# Replacements in a nanobody against a beta flower protein

The target was a bacterial protein containing a 4-fold beta flower domain.

Target sequence: MEPIFDRNGRTLGWLRDEVILDTNNRNRAFIRDESVYTYQGQYLGRFNKGFFRDRHGNSVAFIQGASGGPITPIPEIPPIPPIPPISPIPPIPQIPPIPPISSLGWSTLSWEQFLVP

Starting nanobody sequence: EVQLVESGGGLVQPGGSLTLSCAASGFTLEDYISAWYRQAPGKKRELVAGIDGNGGTIYMDSVKGRFTISRDNAKNSVYLQMNSLRAEDTAVYYCATEPLDYDGGLRLSSYDLWGQGTLVTVSS

Here is the predicted structure of the unmutated complex.
Amino acid sequence: MEPIFDRNGRTLGWLRDEVILDTNNRNRAFIRDESVYTYQGQYLGRFNKGFFRDRHGNSVAFIQGASGGPITPIPEIPPIPPIPPISPIPPIPQIPPIPPISSLGWSTLSWEQFLVP
Amino acid sequence: EVQLVESGGGLVQPGGSLTLSCAASGFTLEDYISAWYRQAPGKKRELVAGIDGNGGTIYMDSVKGRFTISRDNAKNSVYLQMNSLRAEDTAVYYCATEPLDYDGGLRLSSYDLWGQGTLVTVSS
Repeated sequence: MEPIFDRNGRTLGWLRDEVILDTNNRNRAFIRDESVYTYQGQYLGRFNKGFFRDRHGNSVAFIQGASGGPITPIPEIPPIPPIPPISPIPPIPQIPPIPPISSLGWSTLSWEQFLVP
Repeated sequence: EVQLVESGGGLVQPGGSLTLSCAASGFTLEDYISAWYRQAPGKKRELVAGIDGNGGTIYMDSVKGRFTISRDNAKNSVYLQMNSLRAEDTAVYYCATEPLDYDGGLRLSSYDLWGQGTLVTVSS
């Protein structure tokens, strides 16, 4: 699993394949075709080149090796990841909006605000 | 075809200046991220500066205040103005951009589009 970090290098959760887990070991979202969705199929934003991006193209979070976005901090050493739960079967997601113009900026959204449609 | 071509590198004395240019052909730079990277011998390639479609810019700490990235949409080009050059700025400089036309048939989304590089040598 890949740790997910905020703009300050703090651990927000885990990326396992196409599933986003929070720090409470809950499946929060899934990725399809570089778009991020709730398990109700609602669009949240983008995941591209290691950056999670809001609806304006600004980055909310990153994984190690991310490029094409803001300069990332040196992240903390993440905690030992929990044993992940069985992933839910994703629903058919809504049709995503046209991707926003690419941005090198950080979003004003918190990670928890990003995860809410 | 789709390509980026860098120019403007050369030999310069410490404290001197150079302007690097990156011309895009086969696609339009206007709404996408463009960046300058550099690679010194024996070192990993590092981001120097970037400019996004909204004109937002970022710089690595060691070049802030000395380097300026800009884009000229009419010339479909990105520039790096390098002032107060130091020996540690010696490297091959690469222009890179986010792919403009990814579809299922073009695999550019898996890789940044890169130029061939232009050498900058800062030496007495």

The target site considered here comprised Asn48 in a strand and, in loops, Lys49, Gly68 to Ile71, and Ile98 to Gly105. All structures and binding outcomes were computed rather than measured. Numbering is sequential along each chain, with no antibody scheme applied. Each variant was made from the best nanobody so far, the incumbent, by replacements in its binding loops, CDR1 to CDR3.

1. This variant had isoleucine in place of Tyr32, glutamate in place of Asp52, phenylalanine in place of Ile58 and threonine in place of Ser109. The starting nanobody had no reliable placement from which to read contacts. With these replacements, binding was predicted to be poorer. The variant's placement was also uncertain, leaving no structural explanation.

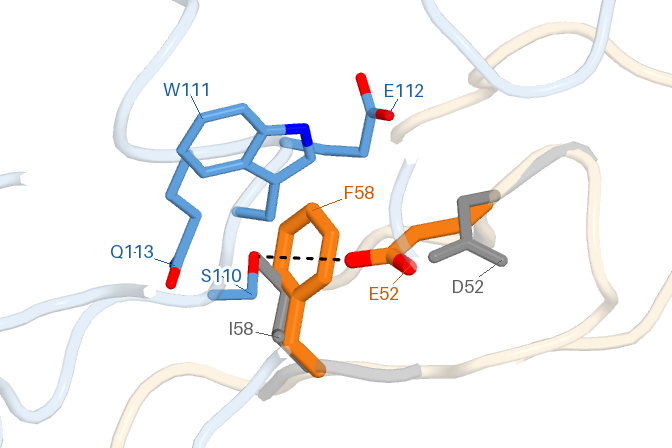
Overlay of Glu52 and Phe58 in place of Asp52 and Ile58 near target Ser110 to Gln113, with old side chains gray, new ones orange and target residues blue. Only one of the repeated predictions is pictured each time, with dashes for its possible hydrogen bonds; some don't hold up in repeat predictions, and the text doesn't count them.

2. Phenylalanine went in place of Ile33, proline in place of Ile51 and phenylalanine in place of Gly53, none of which had assignable contacts. The variant was predicted to bind less tightly than the incumbent. It found no dependable position either, so contacts could not explain the decline.

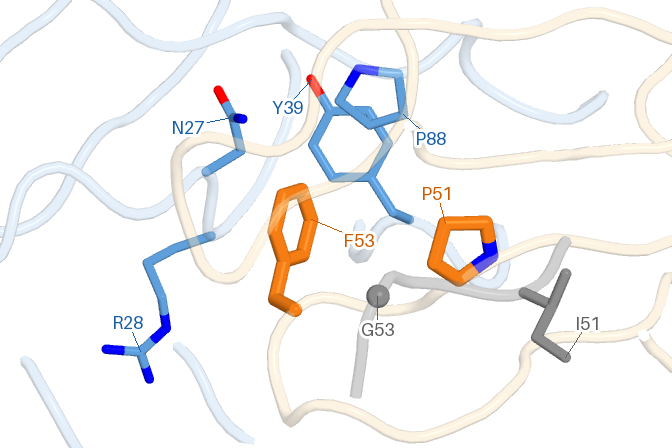
Overlay of Phe53 and Pro51 in place of Gly53 and Ile51 near target Asn27, Arg28, Tyr39 and Pro88.

3. The starting nanobody, its contacts undefined, received threonine in place of Ser34, arginine in place of Gly56, glutamine in place of Ile58 and tyrosine in place of Pro99. The predicted interface was far better, and this variant became the incumbent. In CDR2, Gln58 hydrogen-bonded to the backbone of target Gly69 and Ile71 and lay against Pro70, Ile71 and Leu104, while Arg56 rested on target Gly105. The binder's Thr34 and Tyr99 made no lasting contact. A glutamine amide can both donate and accept hydrogen bonds, which plausibly suited the exposed backbone, but no replacement could be credited alone.

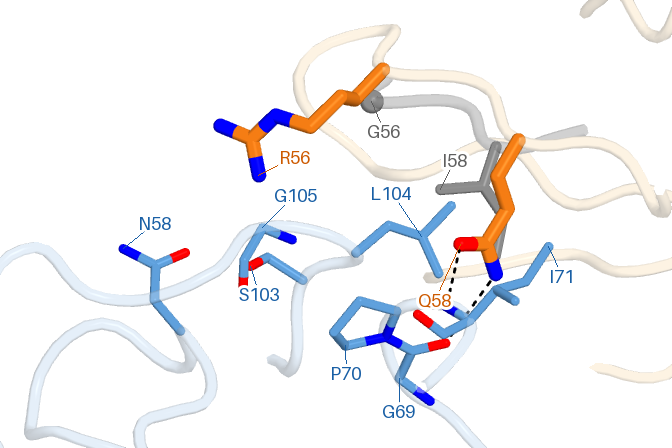
Gln58 and Arg56 in place of Ile58 and Gly56, near target Gly69 to Ile71, Leu104 and Gly105.

4. Isoleucine went in place of Leu29, a CDR1 residue without persistent target contact. With this replacement, binding was expected to be far poorer. Ile29 likewise stayed off the target, although binder Arg56, Tyr102 and Leu108 gained packing against target Leu104, Ile98 and Pro99, respectively. These added contacts did not explain the loss.

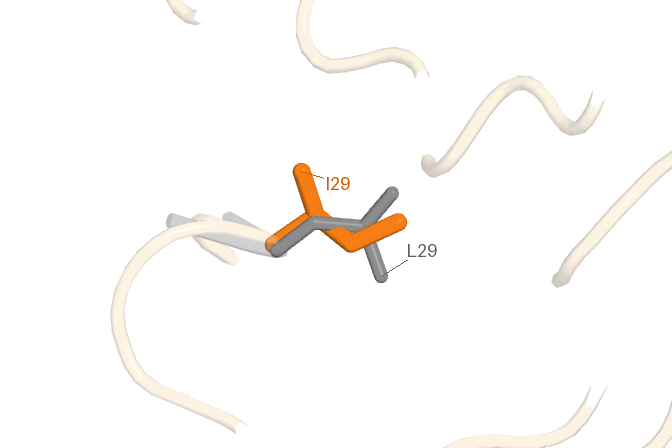
Isoleucine in place of Leu29, with no target residue near enough to draw.

5. This variant had leucine in place of Arg56, tryptophan in place of Glu98, isoleucine in place of Leu108 and glutamine in place of Asp112. On the target, the old residues had respectively touched Gly105, hydrogen-bonded to Ser102, grazed Ile98 and Pro99, and formed a salt bridge with Lys49. The variant was predicted to bind far less tightly than the incumbent. It could not be placed reliably, perhaps because two acidic CDR3 contacts were removed together.

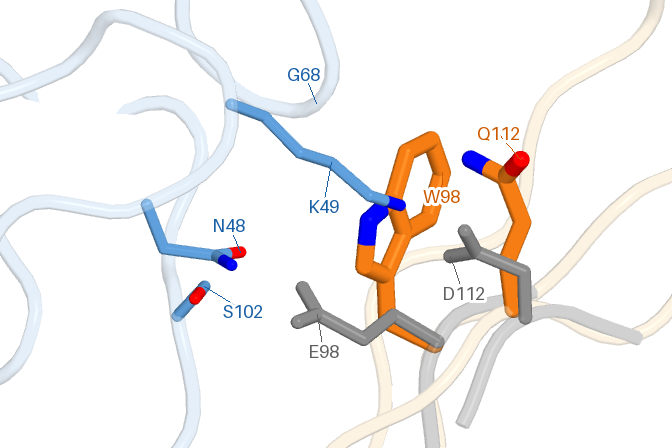
Overlay of Trp98 and Gln112 in place of Glu98 and Asp112, near target Lys49 and Ser102.

6. Leucine went in place of Arg56, lysine in place of Gln58, and tyrosine in place of both Leu100 and Arg107. Arg56 had touched target Gly105, Gln58 had held the target's Gly69 loop, Leu100 had grazed target Pro99 and Ile101, and Arg107 had no regular partner. The modelled interface was far worse than the incumbent's. Tyr100 and Tyr107 gained packing and hydrogen-bonded to target Ser102 and Arg46, respectively, and Leu56 met target Leu104. However, Lys58 kept only the backbone bond to target Gly69, and binder Leu47 lost target Ile71. The losses around that loop may have outweighed the gains.

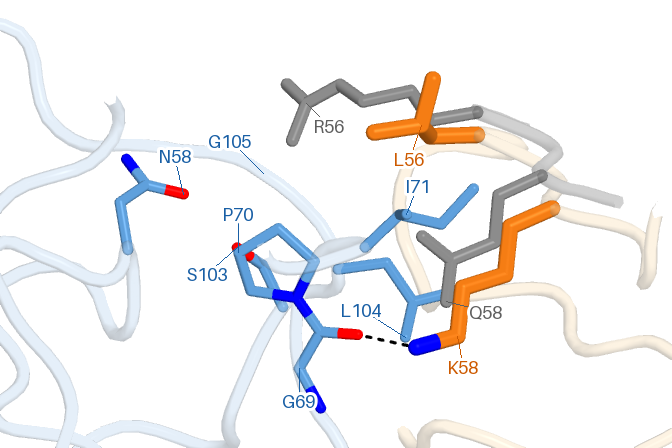
Lys58 and Leu56 in place of Gln58 and Arg56, near target Gly69 to Ile71 and Leu104.

7. CDR3 received tyrosine in place of Leu100, phenylalanine in place of Arg107 and isoleucine in place of Leu108. The leucines had only brushed the target between Ile98 and Ile101, and the arginine had no lasting contact. With these replacements, binding was predicted to be better, and all three were carried forward. Tyr100 lay against target Pro100 and Ile101, hydrogen-bonding to the backbone of Pro100 and Ser102 and to the Ser102 side chain. Phe107 met target Pro99, Ile108 had no steady partner, and binder Asp31 lost target Ile101. Aromatic rings often pack well against proline, which may explain the joint gain.

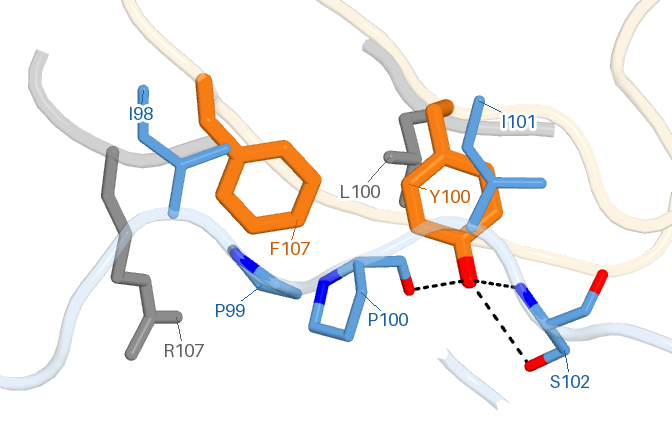
Tyr100 and Phe107 in place of Leu100 and Arg107, near target Ile98 to Ser102.

8. Lysine went in place of Asp52, which had lain against target Ser103 and Leu104 and hydrogen-bonded to the latter's backbone. The variant was expected to bind far less tightly than the incumbent. No dependable complex emerged. Lysine's side chain cannot accept a backbone hydrogen bond as aspartate's can, and was probably too long as well.

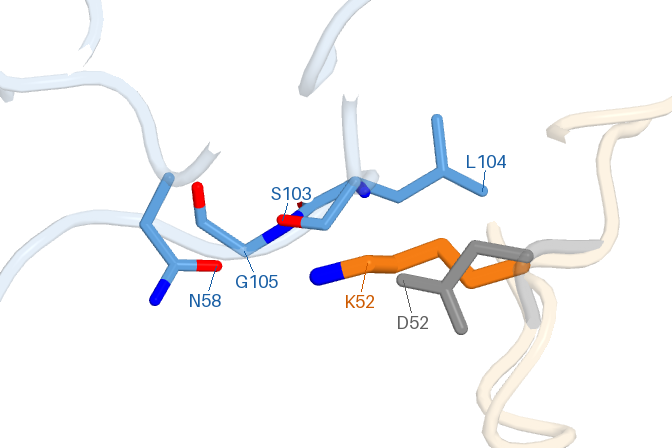
Overlay of lysine in place of Asp52, near target Ser103 to Gly105.

9. Aspartate went in place of Glu98, the CDR3 residue hydrogen-bonded to target Ser102. The predicted interface was far worse than the incumbent's. Asp98 kept that bond, and new contacts appeared elsewhere with target Ile98 and Glu34. However, binder Tyr32 and Tyr100 both lost target Ile101, and Tyr100 lost its bond to target Pro100. Reaching the same partner with a shorter side chain may have displaced the loop.

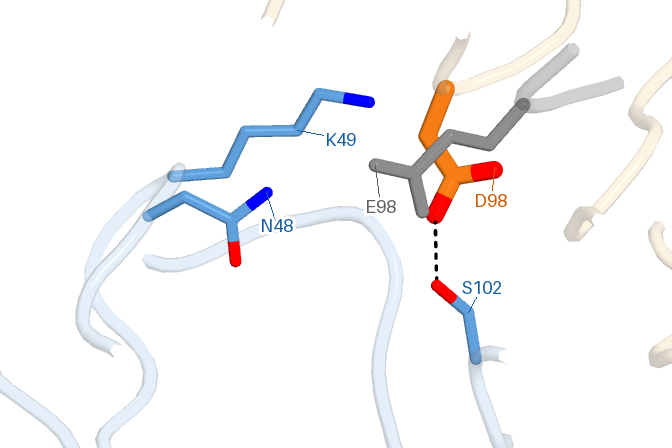
Aspartate in place of Glu98, near target Asn48, Lys49 and Ser102.

10. This variant had leucine in place of Gly50, valine in place of Ile51, asparagine in place of Tyr59 and threonine in place of Glu98. The first two old residues had grazed target Leu104, the third had grazed target Ile71, and the fourth had bonded to target Ser102. With these replacements, binding was predicted to be far poorer. Only Leu50 made steady contact, with target Leu104. The nanobody shifted, losing Gln58's bond to target Gly69 and some packing against target Ile71 and Ile101. Added bulk and the missing glutamate could both have contributed.

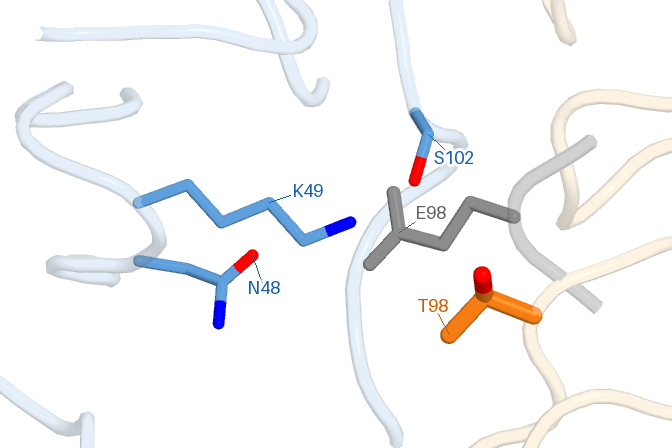
Threonine in place of Glu98, near target Asn48, Lys49 and Ser102.

11. Isoleucine went in place of Leu29, which still had no persistent target contact. The variant was predicted to bind more tightly than the incumbent, and succeeded it. Ile29 gained no partner, so contacts offered no explanation. The same replacement had fared far worse in variant 4, before the CDR3 changes, suggesting an indirect effect that depended on that loop.

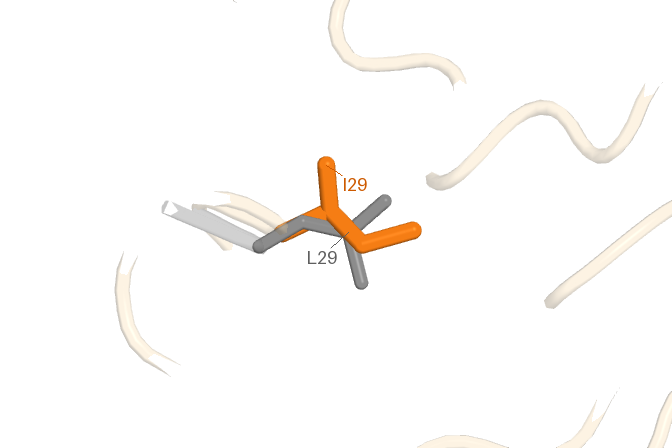
Isoleucine in place of Leu29, with no target residue near enough to draw.

12. Tyrosine went in place of Gln58, which had hydrogen-bonded to the backbone of target Gly69 and Ile71. The computed interface was far worse than the incumbent's. The nanobody's position became uncertain, probably because a bulky ring could not reproduce the amide's paired bonds.

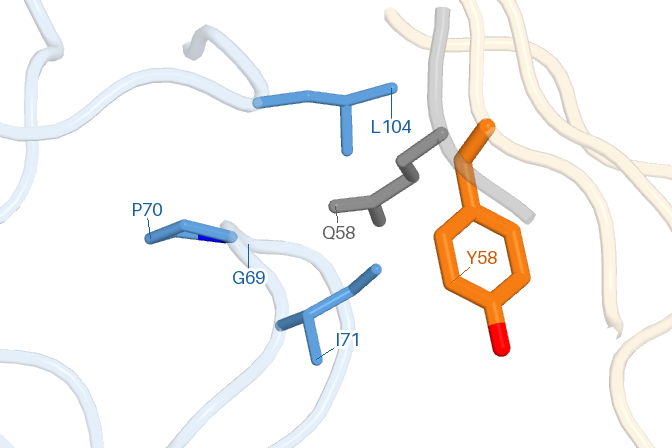
Tyrosine in place of Gln58, near target Gly69 to Ile71 and Leu104.

13. Alanine went in place of Gly53, lysine in place of Gln58, arginine in place of Leu106 and tyrosine in place of Phe107. Only Gln58 and Phe107 had engaged the target, chiefly at its Gly69 loop and Pro99. With these replacements, binding was expected to be far poorer. No reliable placement remained. Losing the glutamine was a plausible cause, though not isolated here.

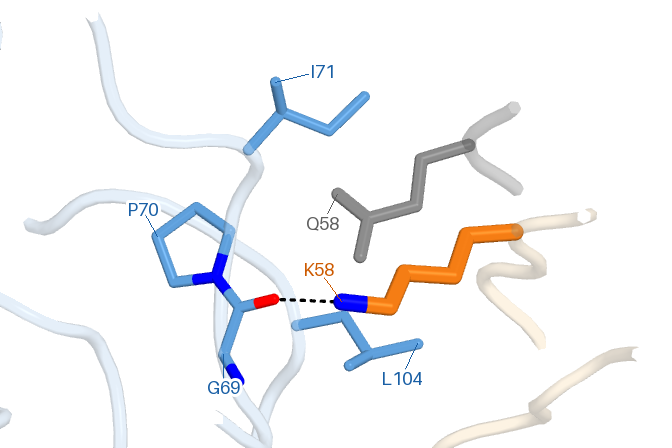
Lysine in place of Gln58, near target Gly69 to Ile71 and Leu104.

14. This variant had tyrosine in place of Arg56, histidine in place of Tyr100, arginine in place of Tyr102 and isoleucine in place of Asp112. On the target, the old residues had respectively touched Leu104 and Gly105, held Pro100 to Ser102, brushed Ile98, Pro99 and Ile101, and paired with Lys49. The variant was predicted to bind far less tightly than the incumbent. It lacked a settled position, possibly because hydrogen bonds and a salt bridge were disrupted at once.

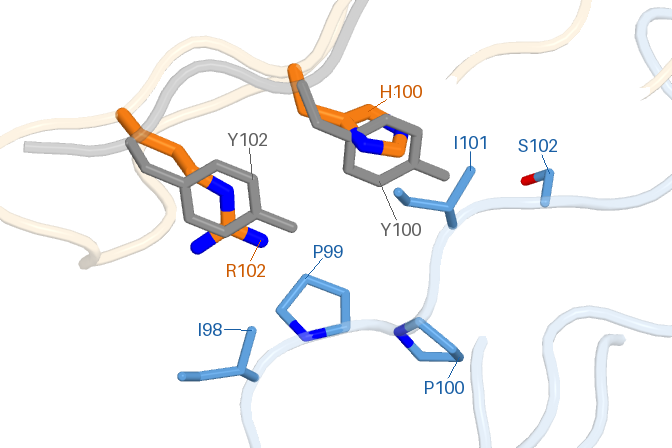
Overlay of His100 and Arg102 in place of Tyr100 and Tyr102, near target Ile98 to Ser102.

15. Aspartate went in place of Tyr100, which had packed and hydrogen-bonded along target Pro100 to Ser102. The modelled interface was far worse than the incumbent's. The complex became ill-defined, suggesting that a short, charged side chain could not substitute for the ring against this largely nonpolar stretch.

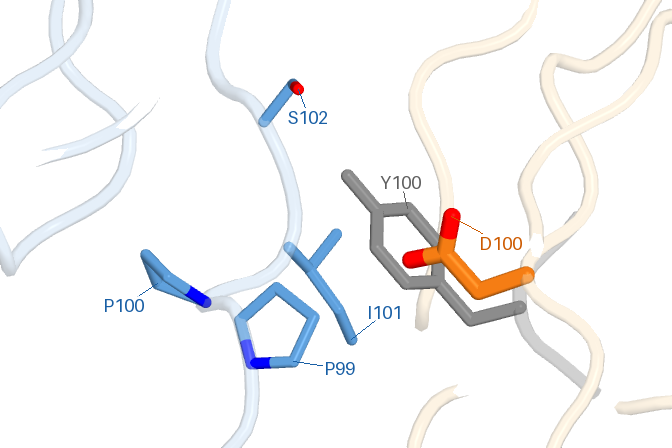
Overlay of aspartate in place of Tyr100, near target Pro99 to Ser102.

16. Methionine went in place of Asp52, lysine in place of Arg56 and serine in place of Tyr100. Together, the old residues had covered target Pro100 to Gly105. With these replacements, binding was predicted to be far poorer. The nanobody could not be positioned with confidence, plausibly because two side chains that bonded to target backbone were gone.

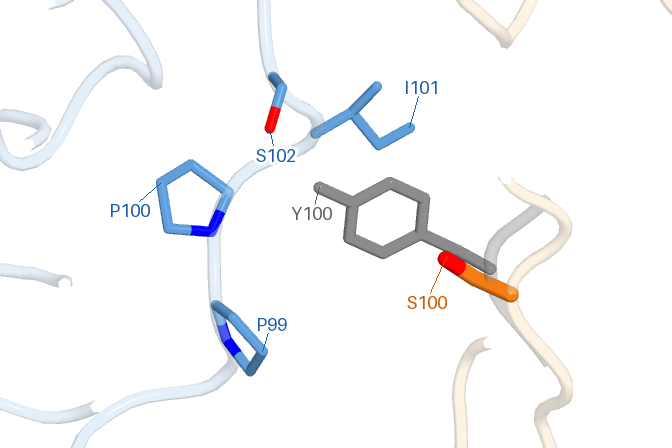
Overlay of serine in place of Tyr100, near target Pro99 to Ser102.

17. Asparagine went in place of Gly50, which had only skimmed target Leu104. The variant was expected to bind far less tightly than the incumbent. Asn50 pressed against that leucine and binder Tyr102 against target Ile98, but binder Leu47 lost target Ile71, and binder Glu98 lost both a salt bridge to target Lys49 and its bond to Ser102. As in variant 10, a side chain here may have wedged neighbouring contacts apart.

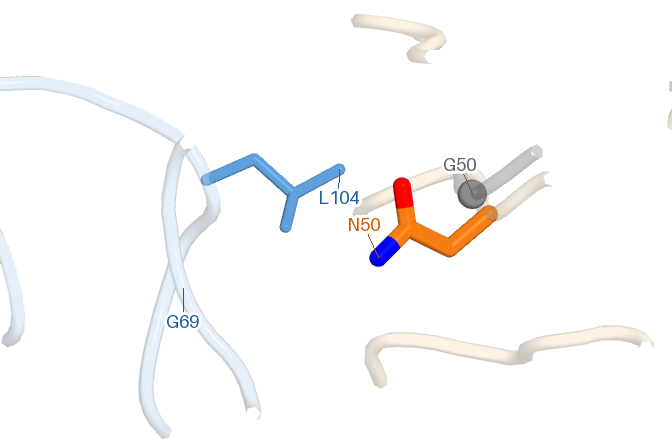
Asparagine in place of Gly50, near target Gly69 and Leu104.

18. Glutamate went in place of Asp52, histidine in place of Gln58 and tryptophan in place of Tyr102. Asp52 and Gln58 had bonded to the target backbone, while Tyr102 had brushed target Ile98, Pro99 and Ile101. The predicted interface was far worse than the incumbent's. No trustworthy placement emerged, perhaps because those backbone bonds required a particular reach and shape as well as polarity.

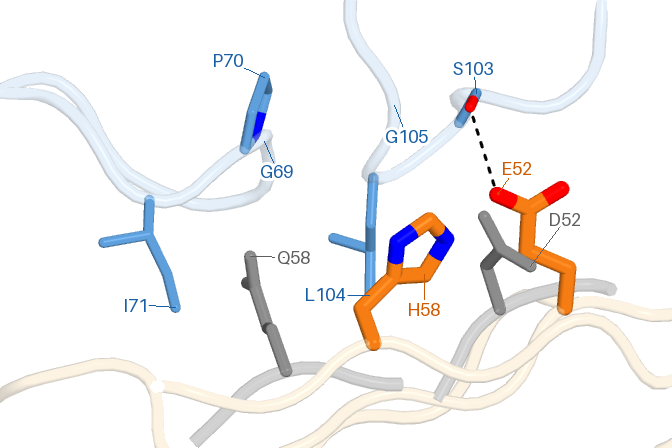
His58 and Glu52 in place of Gln58 and Asp52, near target Gly69 to Ile71 and Ser103 to Gly105.

The best design was variant 11, predicted to bind far better than the starting nanobody. It carried Thr34, Arg56, Gln58 and Tyr99 from variant 3, Tyr100, Phe107 and Ile108 from variant 7, and its own Ile29.

Final sequence: EVQLVESGGGLVQPGGSLTLSCAASGFTIEDYITAWYRQAPGKKRELVAGIDGNGRTQYMDSVKGRFTISRDNAKNSVYLQMNSLRAEDTAVYYCATEYYDYDGGLFISSYDLWGQGTLVTVSS

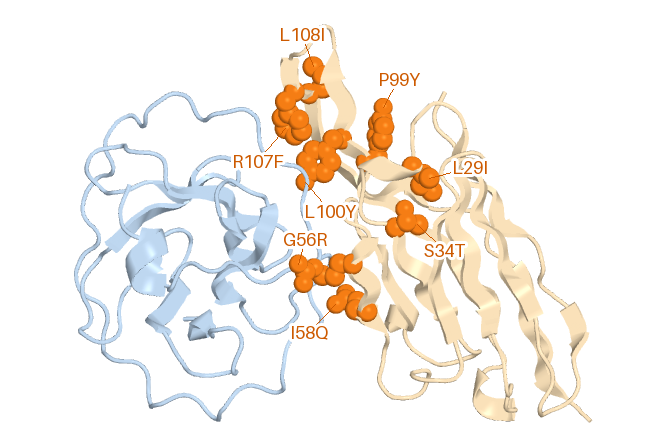
The final complex, with the target pale blue, the binder pale orange and side chains differing from the start as orange spheres.

The predictions favored a binder that hydrogen-bonded to the target's loop backbone while covering nearby nonpolar side chains. That meant glutamine at 58 for target Gly69 and Ile71, aspartate at 52 for target Leu104, and tyrosine at 100 for target Pro100 to Ser102. The binder's acidic Glu98 and Asp112 paired with target Lys49. Packing came from Tyr32 on target Ile101, Ile33 on target Ser102 to Leu104, framework Leu47 on target Ile71, Arg56 on target Leu104 and Gly105, and Phe107 on target Pro99.

Single replacements in the binder argued against lysine at 52, tyrosine at 58, aspartate at 98 or 100, and asparagine at 50, where glycine appeared to leave necessary room. Across these predictions, preserving the central hydrogen bonds and their surrounding packing was favored over adding contacts elsewhere.